User: The target is a bacterial bAvd-like domain-containing protein, with this sequence: MKEPNSECEPRVLVCLYDLSLWLMKATNRYPKNWRVTLGDRLDRVVLDMLVLGQQACLRHDKRTLLQELSDDLESLRMLIRLSRDLGCLDLRRYEYAAKMMDEIGRQLGGWMKQQRRKSFHEDVEASLS

The starting design is a 70-residue minibinder: MLERFKEVLSRRDFKEEAQRLIFFLVRIYKETGSEELQELIHDLIEMYMSGPDPEAAREFAERLERVMAQ

Predicted starting complex, target first:
């Protein structure tokens, strides 16, 4: 008997899904001169992050996927700050996105820590045989 | 010359430099509304996301120099 997907961090996926839905509605309202450039890039980044999170739930070796997710979060923070500075997001929308990204960062950090503990346990089990 | 070229192409150095330049150009763009600056900002965002292509980076730098020399 095995626990399927017990290594998955469903909070990260929930937060990513909620952020992606919210963000794509927000970028749809960006000014025309920034919608096709900045808005479309934001949409692609957040959807790629959601796919990375889902793939990390399916794979034993998650290290590369979690690092890519972490790198994309950094890019997302930069693009959201840029959106504020260009007037594409008002202060309230910026603050909501920032809170969501901070939560994702905390959840991702916990997931990466959990992955390290699992790897340590497996190493100990192997050395006892 | 080769070492300078490698410094521009360093992935870590490039992202930091690109980000600083993006926000610098945005400040000027907010004052001027220049369509040329908007195009440069867009191209720089794409290089930030995708990593540098040496030829694109050189062409970008030449365009930027012309725009800033006004």
């Amino acid at each position: 008997m095995k626990e399927p997907n017990s290594e998955c961090e469903p909070r990260v996926l929930v937060c990513l899904y909620d952020l992606s839905l919210w963000l794509m509605k927000a970028t749809n309202r960006y000014p025309k001169n920034w919608r096709v450039t900045l808005g479309d890039r934001l949409d692609r980044v957040v959807l790629d992050m959601l796919v990375l999170g889902q793939q990390a739930c399916l794979r034993h070796d998650k290290r590369t996927l979690l690092q890519e997710l972490s790198d994309d979060l950094e890019s997302l923070r930069m693009l959201i700050r840029l959106s504020r500075d260009l007037g594409c997001l008002d202060l309230r929308r910026y603050e909501y996105a920032a809170k969501m990204m901070d939560e994702i960062g905390r959840q991702l950090g916990g997931w990466m820590k959990q992955q390290r503990r699992k790897s340590f346990h497996e190493d100990v089990e192997a050395s006892l045989s | 010359m080769l070492e300078r070229f490698k410094e521009v192409l360093s992935r870590r150095d490039f992202k930091e430099e690109a980000q600083r330049l993006i926000f610098f150009l945005v400040r000027i763009y907010k004052e001027t509304g220049s369509e040329e600056l908007q195009e440069l900002i867009h191209d720089l965002i794409e290089m930030y996301m995708s990593g540098p292509d040496p030829e694109a980076a050189r062409e970008f730098a030449e365009r930027l120099e012309r725009v800033m020399a006004q």

Where does it sit on the target?

Advisor: It lies against a helical surface where the target's hydrophobic W34, M78, L82 and L86 are accompanied by polar N33, T37 and S75 and charged R41, R81 and D85. The binder's second helix runs along target M78, L82 and L86, while its third reaches from target N33 and W34 to R41 and S75. All structures and binding outcomes here come from computation, with nothing measured.

User: What happens with F23L and E46M together in the binder?

Advisor: Predicted binding is much weaker, and the variant cannot be placed reliably on the target. In the starting design, F23 on the second helix rests against target M78, R81 and L82, and E46 on the third forms a salt bridge with target R41. Losing the aromatic ring, the charge or both could be responsible. The starting design remains the incumbent, the best so far.

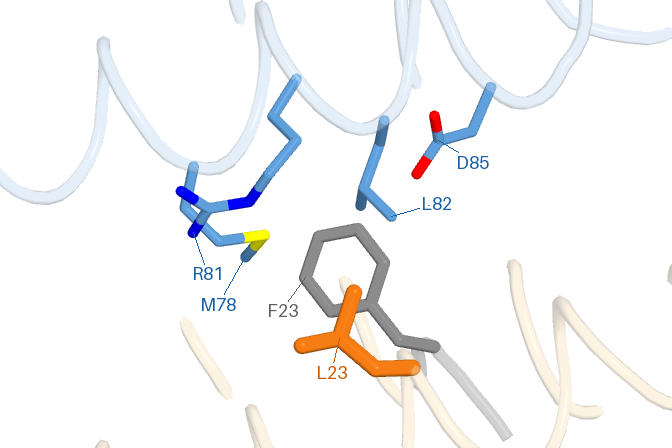
F23L is shown with target M78, R81, L82 and D85, the old side chain in gray, the new in orange and target residues in blue. In every panel, a dashed line is a polar contact in that particular model; the text follows the consensus of the predictions, so the two can differ.

User: What about Y29I?

Advisor: Y29I makes a far poorer predicted binder. The tyrosine, on the second helix, hydrogen-bonds to target N33 and lies against W34 and L86. Isoleucine is shorter and has no hydroxyl, so it probably cannot do both jobs, although there is no dependable bound structure to check.

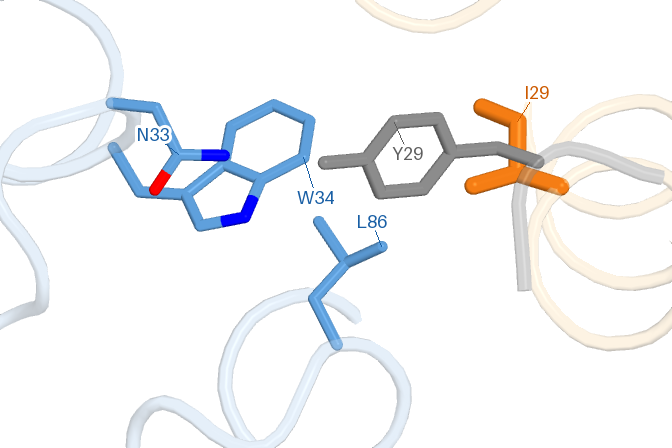
Y29I is shown with target N33, W34 and L86.

User: How does V8P fare?

Advisor: With V8P, predicted binding is stronger, and this variant becomes the incumbent. Neither valine nor proline at this loop position keeps contact with the target, so the contacts do not explain the gain. Proline restricts the backbone and might steady the loop.

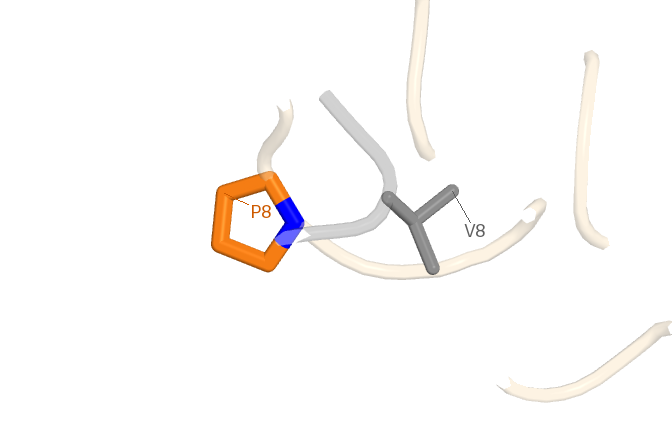
V8P is shown with the old binder laid onto the new pose and no target residue close enough to draw.

User: And K15L on that background?

Advisor: K15L weakens predicted binding and is dropped. In the incumbent, K15 on the second helix donates a hydrogen bond to target S75. Leucine's side chain cannot do so and finds no lasting contact in exchange, which may account for the decline.

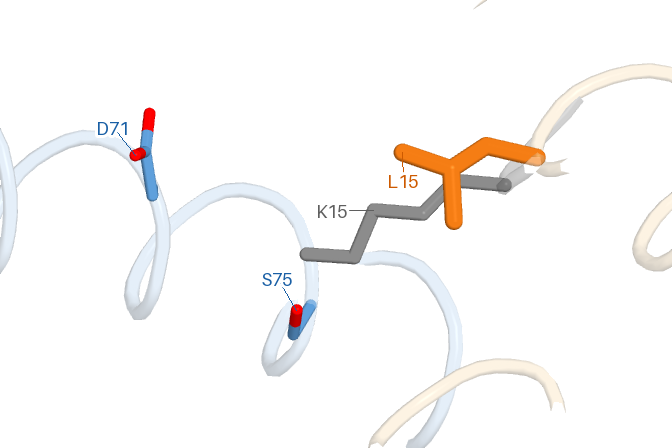
K15L is shown with target D71 and S75.

User: What does K30R do?

Advisor: It leaves predicted binding about the same, so the incumbent keeps K30. From the second helix, both lysine and arginine hydrogen-bond to the backbone of target D85. Either long, positively charged donor seems able to fill the role.

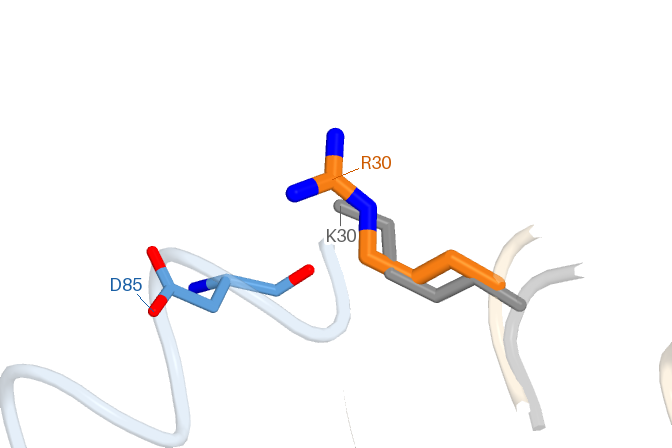
K30R is shown with target D85.

User: What about reversing a charge with R12E?

Advisor: Predicted binding hardly changes, and R12E is not kept. R12, on the second helix, only grazes target E74, and glutamate has no persistent partner, so there is apparently little to lose.

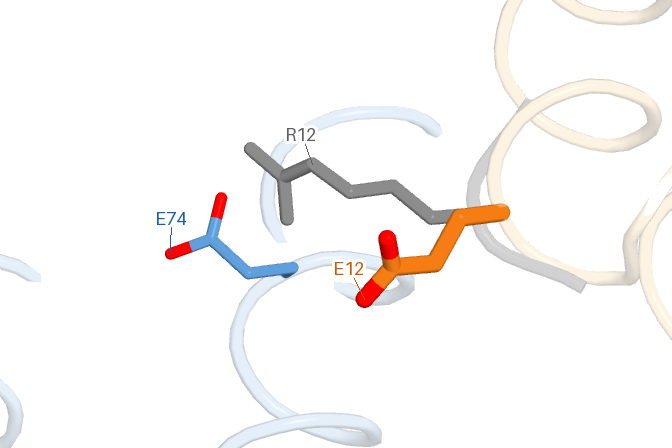
R12E is shown with target E74.

User: How does V26F compare with the incumbent?

Advisor: It is a much poorer predicted binder and is set aside. V26, on the second helix, nestles against target L86, whereas the phenylalanine variant has no reliable placement. A plausible reading is that the ring is too large for the space between the helices.

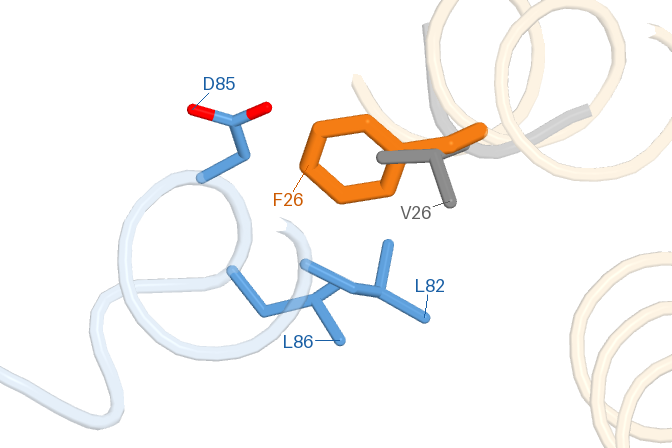
V26F is shown with target L82, D85 and L86.

User: And V26F combined with Y48I?

Advisor: Predicted binding is again much weaker than the incumbent's, with no trustworthy bound arrangement. Besides replacing the valine next to target L86, this variant removes the third-helix tyrosine that covers target S75 and M78. Since V26F is already so damaging alone, the effect of Y48I cannot be read from the pair.

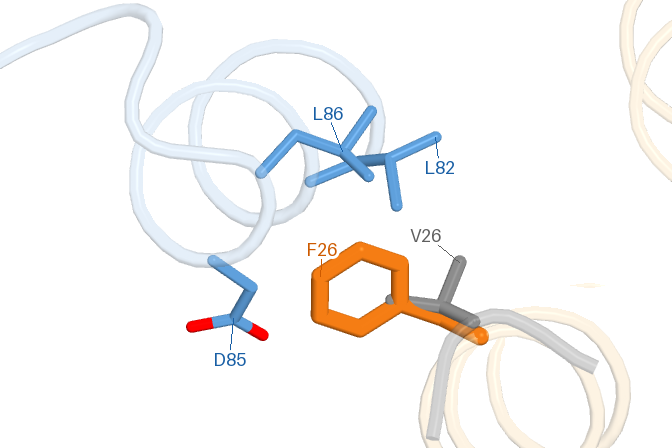
V26F, from the variant that also carries Y48I, is shown with target L82, D85 and L86.

User: What comes of I41Y?

Advisor: I41Y gives far weaker predicted binding, so the incumbent stands. I41 on the third helix presses against target W34, and with tyrosine there the binder's position becomes uncertain. The larger side chain may crowd the tryptophan or push a hydroxyl into hydrophobic surroundings.

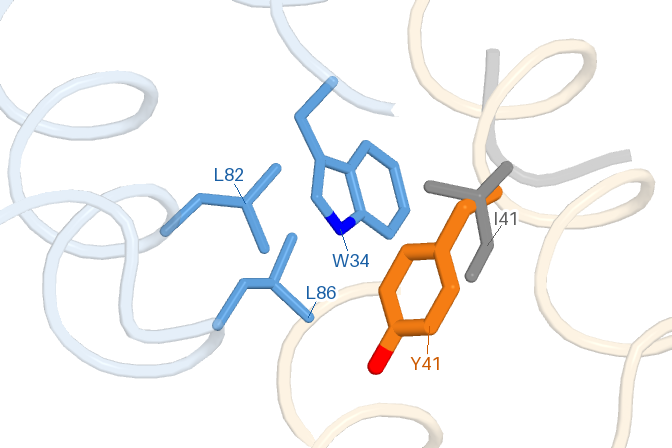
I41Y is shown with target W34, L82 and L86.

User: What if Y29 becomes alanine?

Advisor: The Y29A variant is a much poorer predicted binder, and Y29 stays. Alanine loses the hydrogen bond to target N33 and the packing against W34 and L86. Binder Q38 also loses its packing against target N33 and its hydrogen bond to that residue's backbone. Together with Y29I, this suggests that the tyrosine anchors this end of the interface.

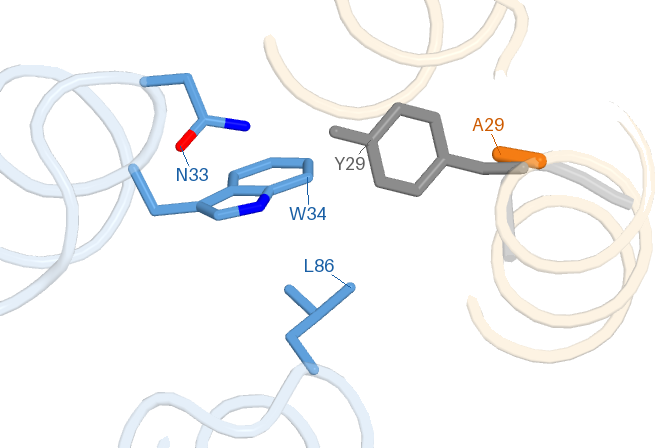
Y29A is shown with target N33, W34 and L86.

User: How about K15Y with E46Q?

Advisor: The pair makes predicted binding much weaker and is discarded. Tyrosine at 15 gives up the hydrogen bond to target S75, while glutamine at 46 trades the salt bridge with target R41 for a hydrogen bond. Both could contribute, but their shares cannot be separated.

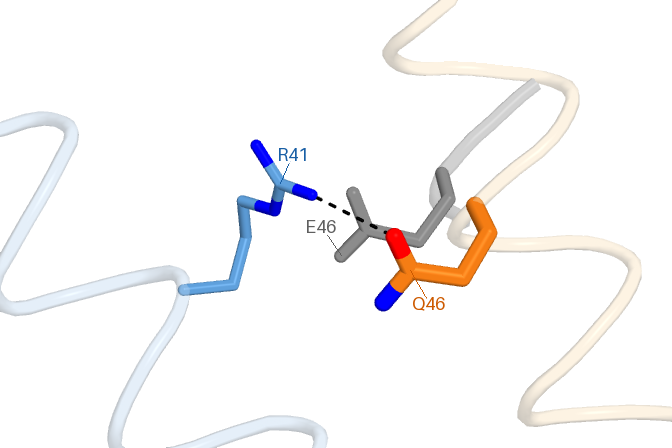
E46Q is shown with target R41.

User: What does V26G do?

Advisor: Predicted binding stays about level, so V26 is retained. Glycine only brushes target L86, and binder K15 loses its bond to target S75, but binder I22 now meets target M78 and binder I45 meets target L79. These contacts may compensate. Position 26 appears to tolerate losing its side chain far better than gaining a ring.

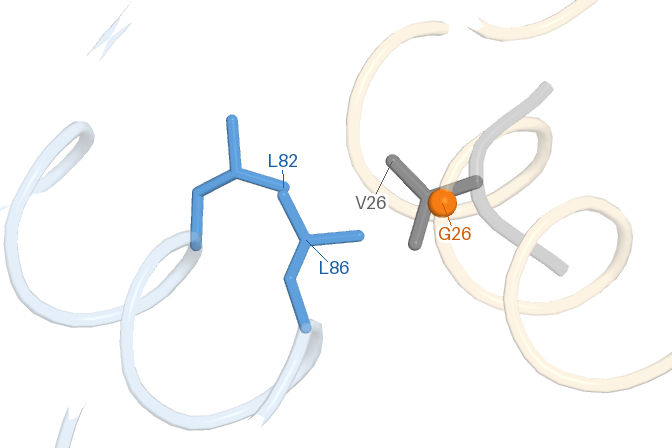
V26G is shown with target L82 and L86.

User: And M49F?

Advisor: M49F yields a better predicted binder, which becomes the incumbent. Methionine on the third helix touches target R41 and S75; phenylalanine keeps both and also reaches V45 and L79. Its broad ring probably fills this partly hydrophobic patch more completely. Elsewhere, binder H42 gains a hydrogen bond to the backbone of target N33 as binder Q38 loses one, and binder Y48 gains one to target S75 as binder K15 loses its own.

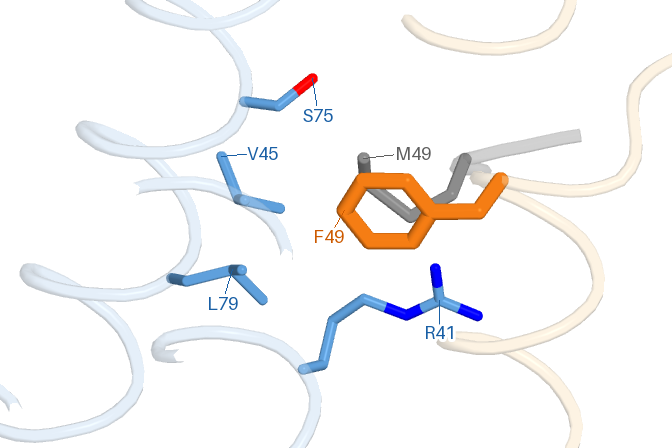
M49F is shown with target R41, V45, S75 and L79.

User: With F49 in place, how does K30R fare?

Advisor: Once more, predicted binding is essentially unchanged, and lysine stays. Arginine preserves the hydrogen bond to the backbone of target D85 but lacks lysine's packing against that residue, a difference that seems to matter little.

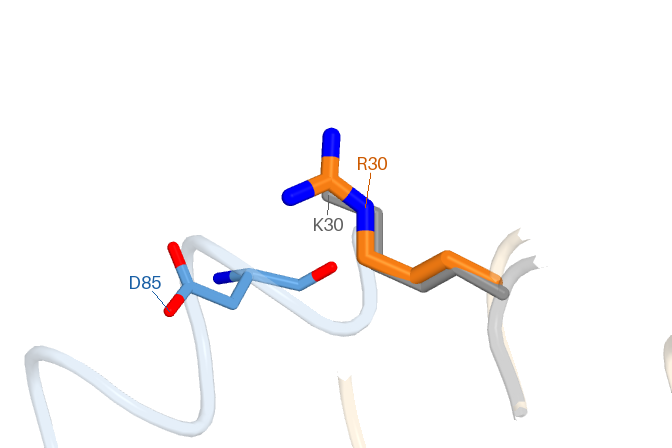
K30R is shown with target D85.

User: What about E46N together with F49M?

Advisor: Predicted binding is weaker, so the incumbent holds. Asparagine replaces the salt bridge to target R41 with a hydrogen bond. Methionine no longer reaches target V45 and L79, and the hydrogen bond to target S75 passes from binder Y48 back to K15. Undoing M49F is a plausible cause, given its effect alone, but this variant does not isolate either substitution.

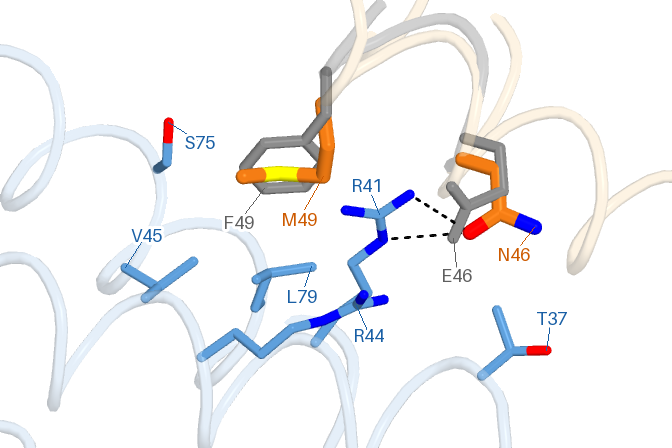
F49M and E46N are shown with target T37, R41, R44, V45, S75 and L79.

User: And E46N together with Q38E?

Advisor: This variant is a better predicted binder, and both substitutions enter the incumbent. On the third helix, E38 does what glutamine does, hydrogen-bonding to target N33 and lying against N33 and W34. N46 makes a hydrogen bond to target R41 in place of the salt bridge. These contacts do not explain the gain, and neither substitution can take the credit alone. The salt bridge does appear dispensable in this setting.

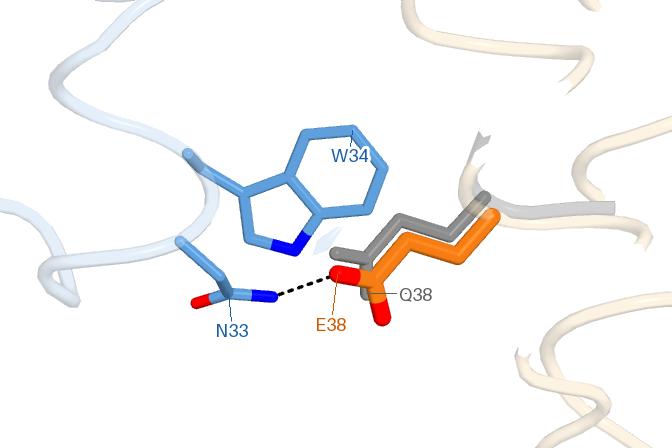
Q38E is shown with target N33 and W34.

User: What is the effect of E7Q?

Advisor: Predicted binding is much the same, and E7 remains. This loop position has no sustained target contact with either residue, which probably explains why its charge matters little.

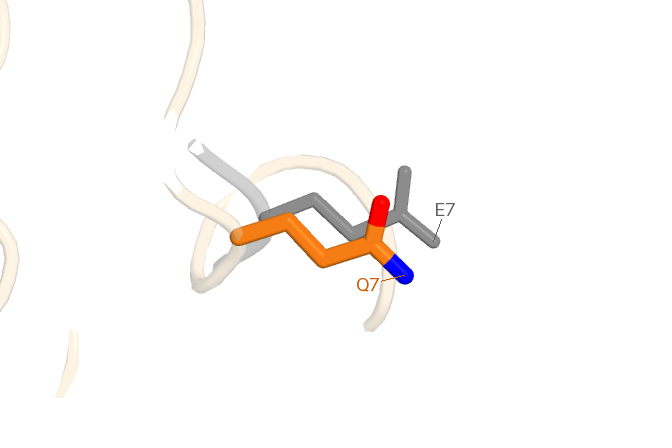
E7Q is shown with no target residue close enough to draw.

User: How about D53N?

Advisor: D53N makes no appreciable difference to predicted binding and is not adopted. It also lies in a loop, where neither the acid nor the amide steadily engages the target.

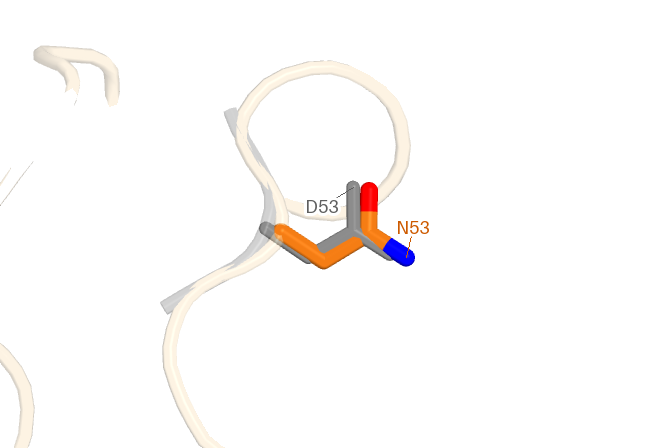
D53N is shown with no target residue within drawing range.

User: What happens with R11D?

Advisor: The variant is a comparable predicted binder, so the incumbent is unchanged. Position 11 is on the second helix, but neither side chain holds a target contact, so the charge reversal seems to leave the interface alone.

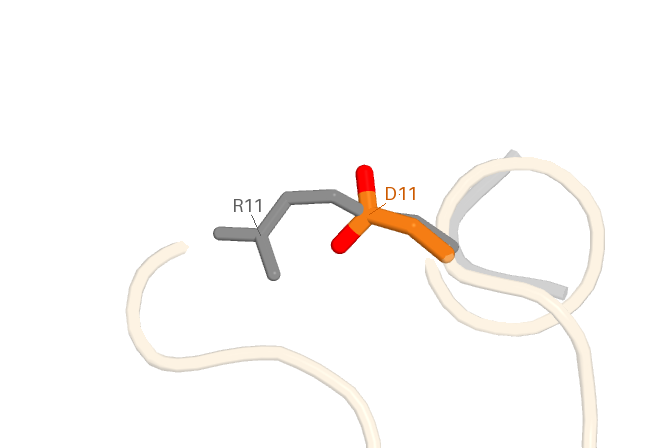
R11D is shown with no target residue near enough to include.

User: Which design comes out best overall?

Advisor: The one carrying V8P, Q38E, E46N and M49F. Its predicted binding is much stronger than the starting design's, and its interface is modelled with confidence.

Its sequence is: MLERFKEPLSRRDFKEEAQRLIFFLVRIYKETGSEELEELIHDLINMYFSGPDPEAAREFAERLERVMAQ

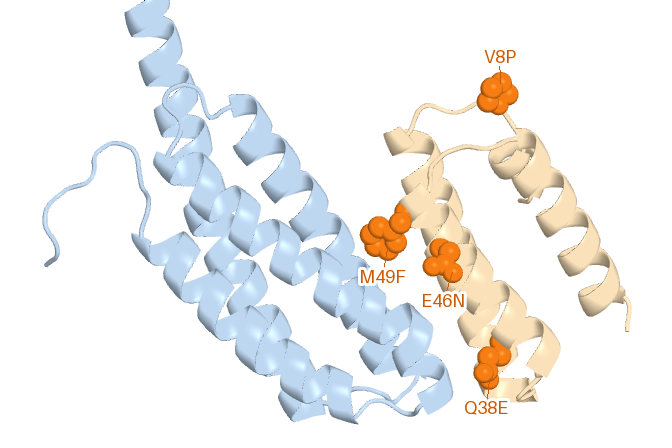
The whole final complex is shown with the target in pale blue, the binder in pale orange and side chains that differ from the start as orange spheres.

User: So what does this target want from a binder?

Advisor: The predictions favor two helices with closely fitted hydrophobic side chains. The clearest preferences are tyrosine at binder position 29 against target W34 and L86, isoleucine over tyrosine at 41 beside target W34, and phenylalanine at 49 reaching target V45 and L79. Position 26 is best kept small. Binder Q19, I22, F23, I45 and Y48 cover the surface around target M78 and L82, though none is tested alone.

Around that core, the favored design offers hydrogen-bonding partners: E38 and H42 for target N33, H42 also for target T37, N46 for target R41, Y48 for target S75, and lysine at 30, where arginine also serves, for the backbone of target D85. E38 and N46 are supported only as a pair. Away from the contacts, proline is favored at 8, while the charge changes tried at 7, 11, 12 and 53 do little.

The predictions argue against aromatic bulk at binder positions 26 and 41, against shortening Y29, and against combining F23L with E46M or K15Y with E46Q. They also disfavor leucine at 15 where lysine bonds to target S75, although the best design does without that lysine contact.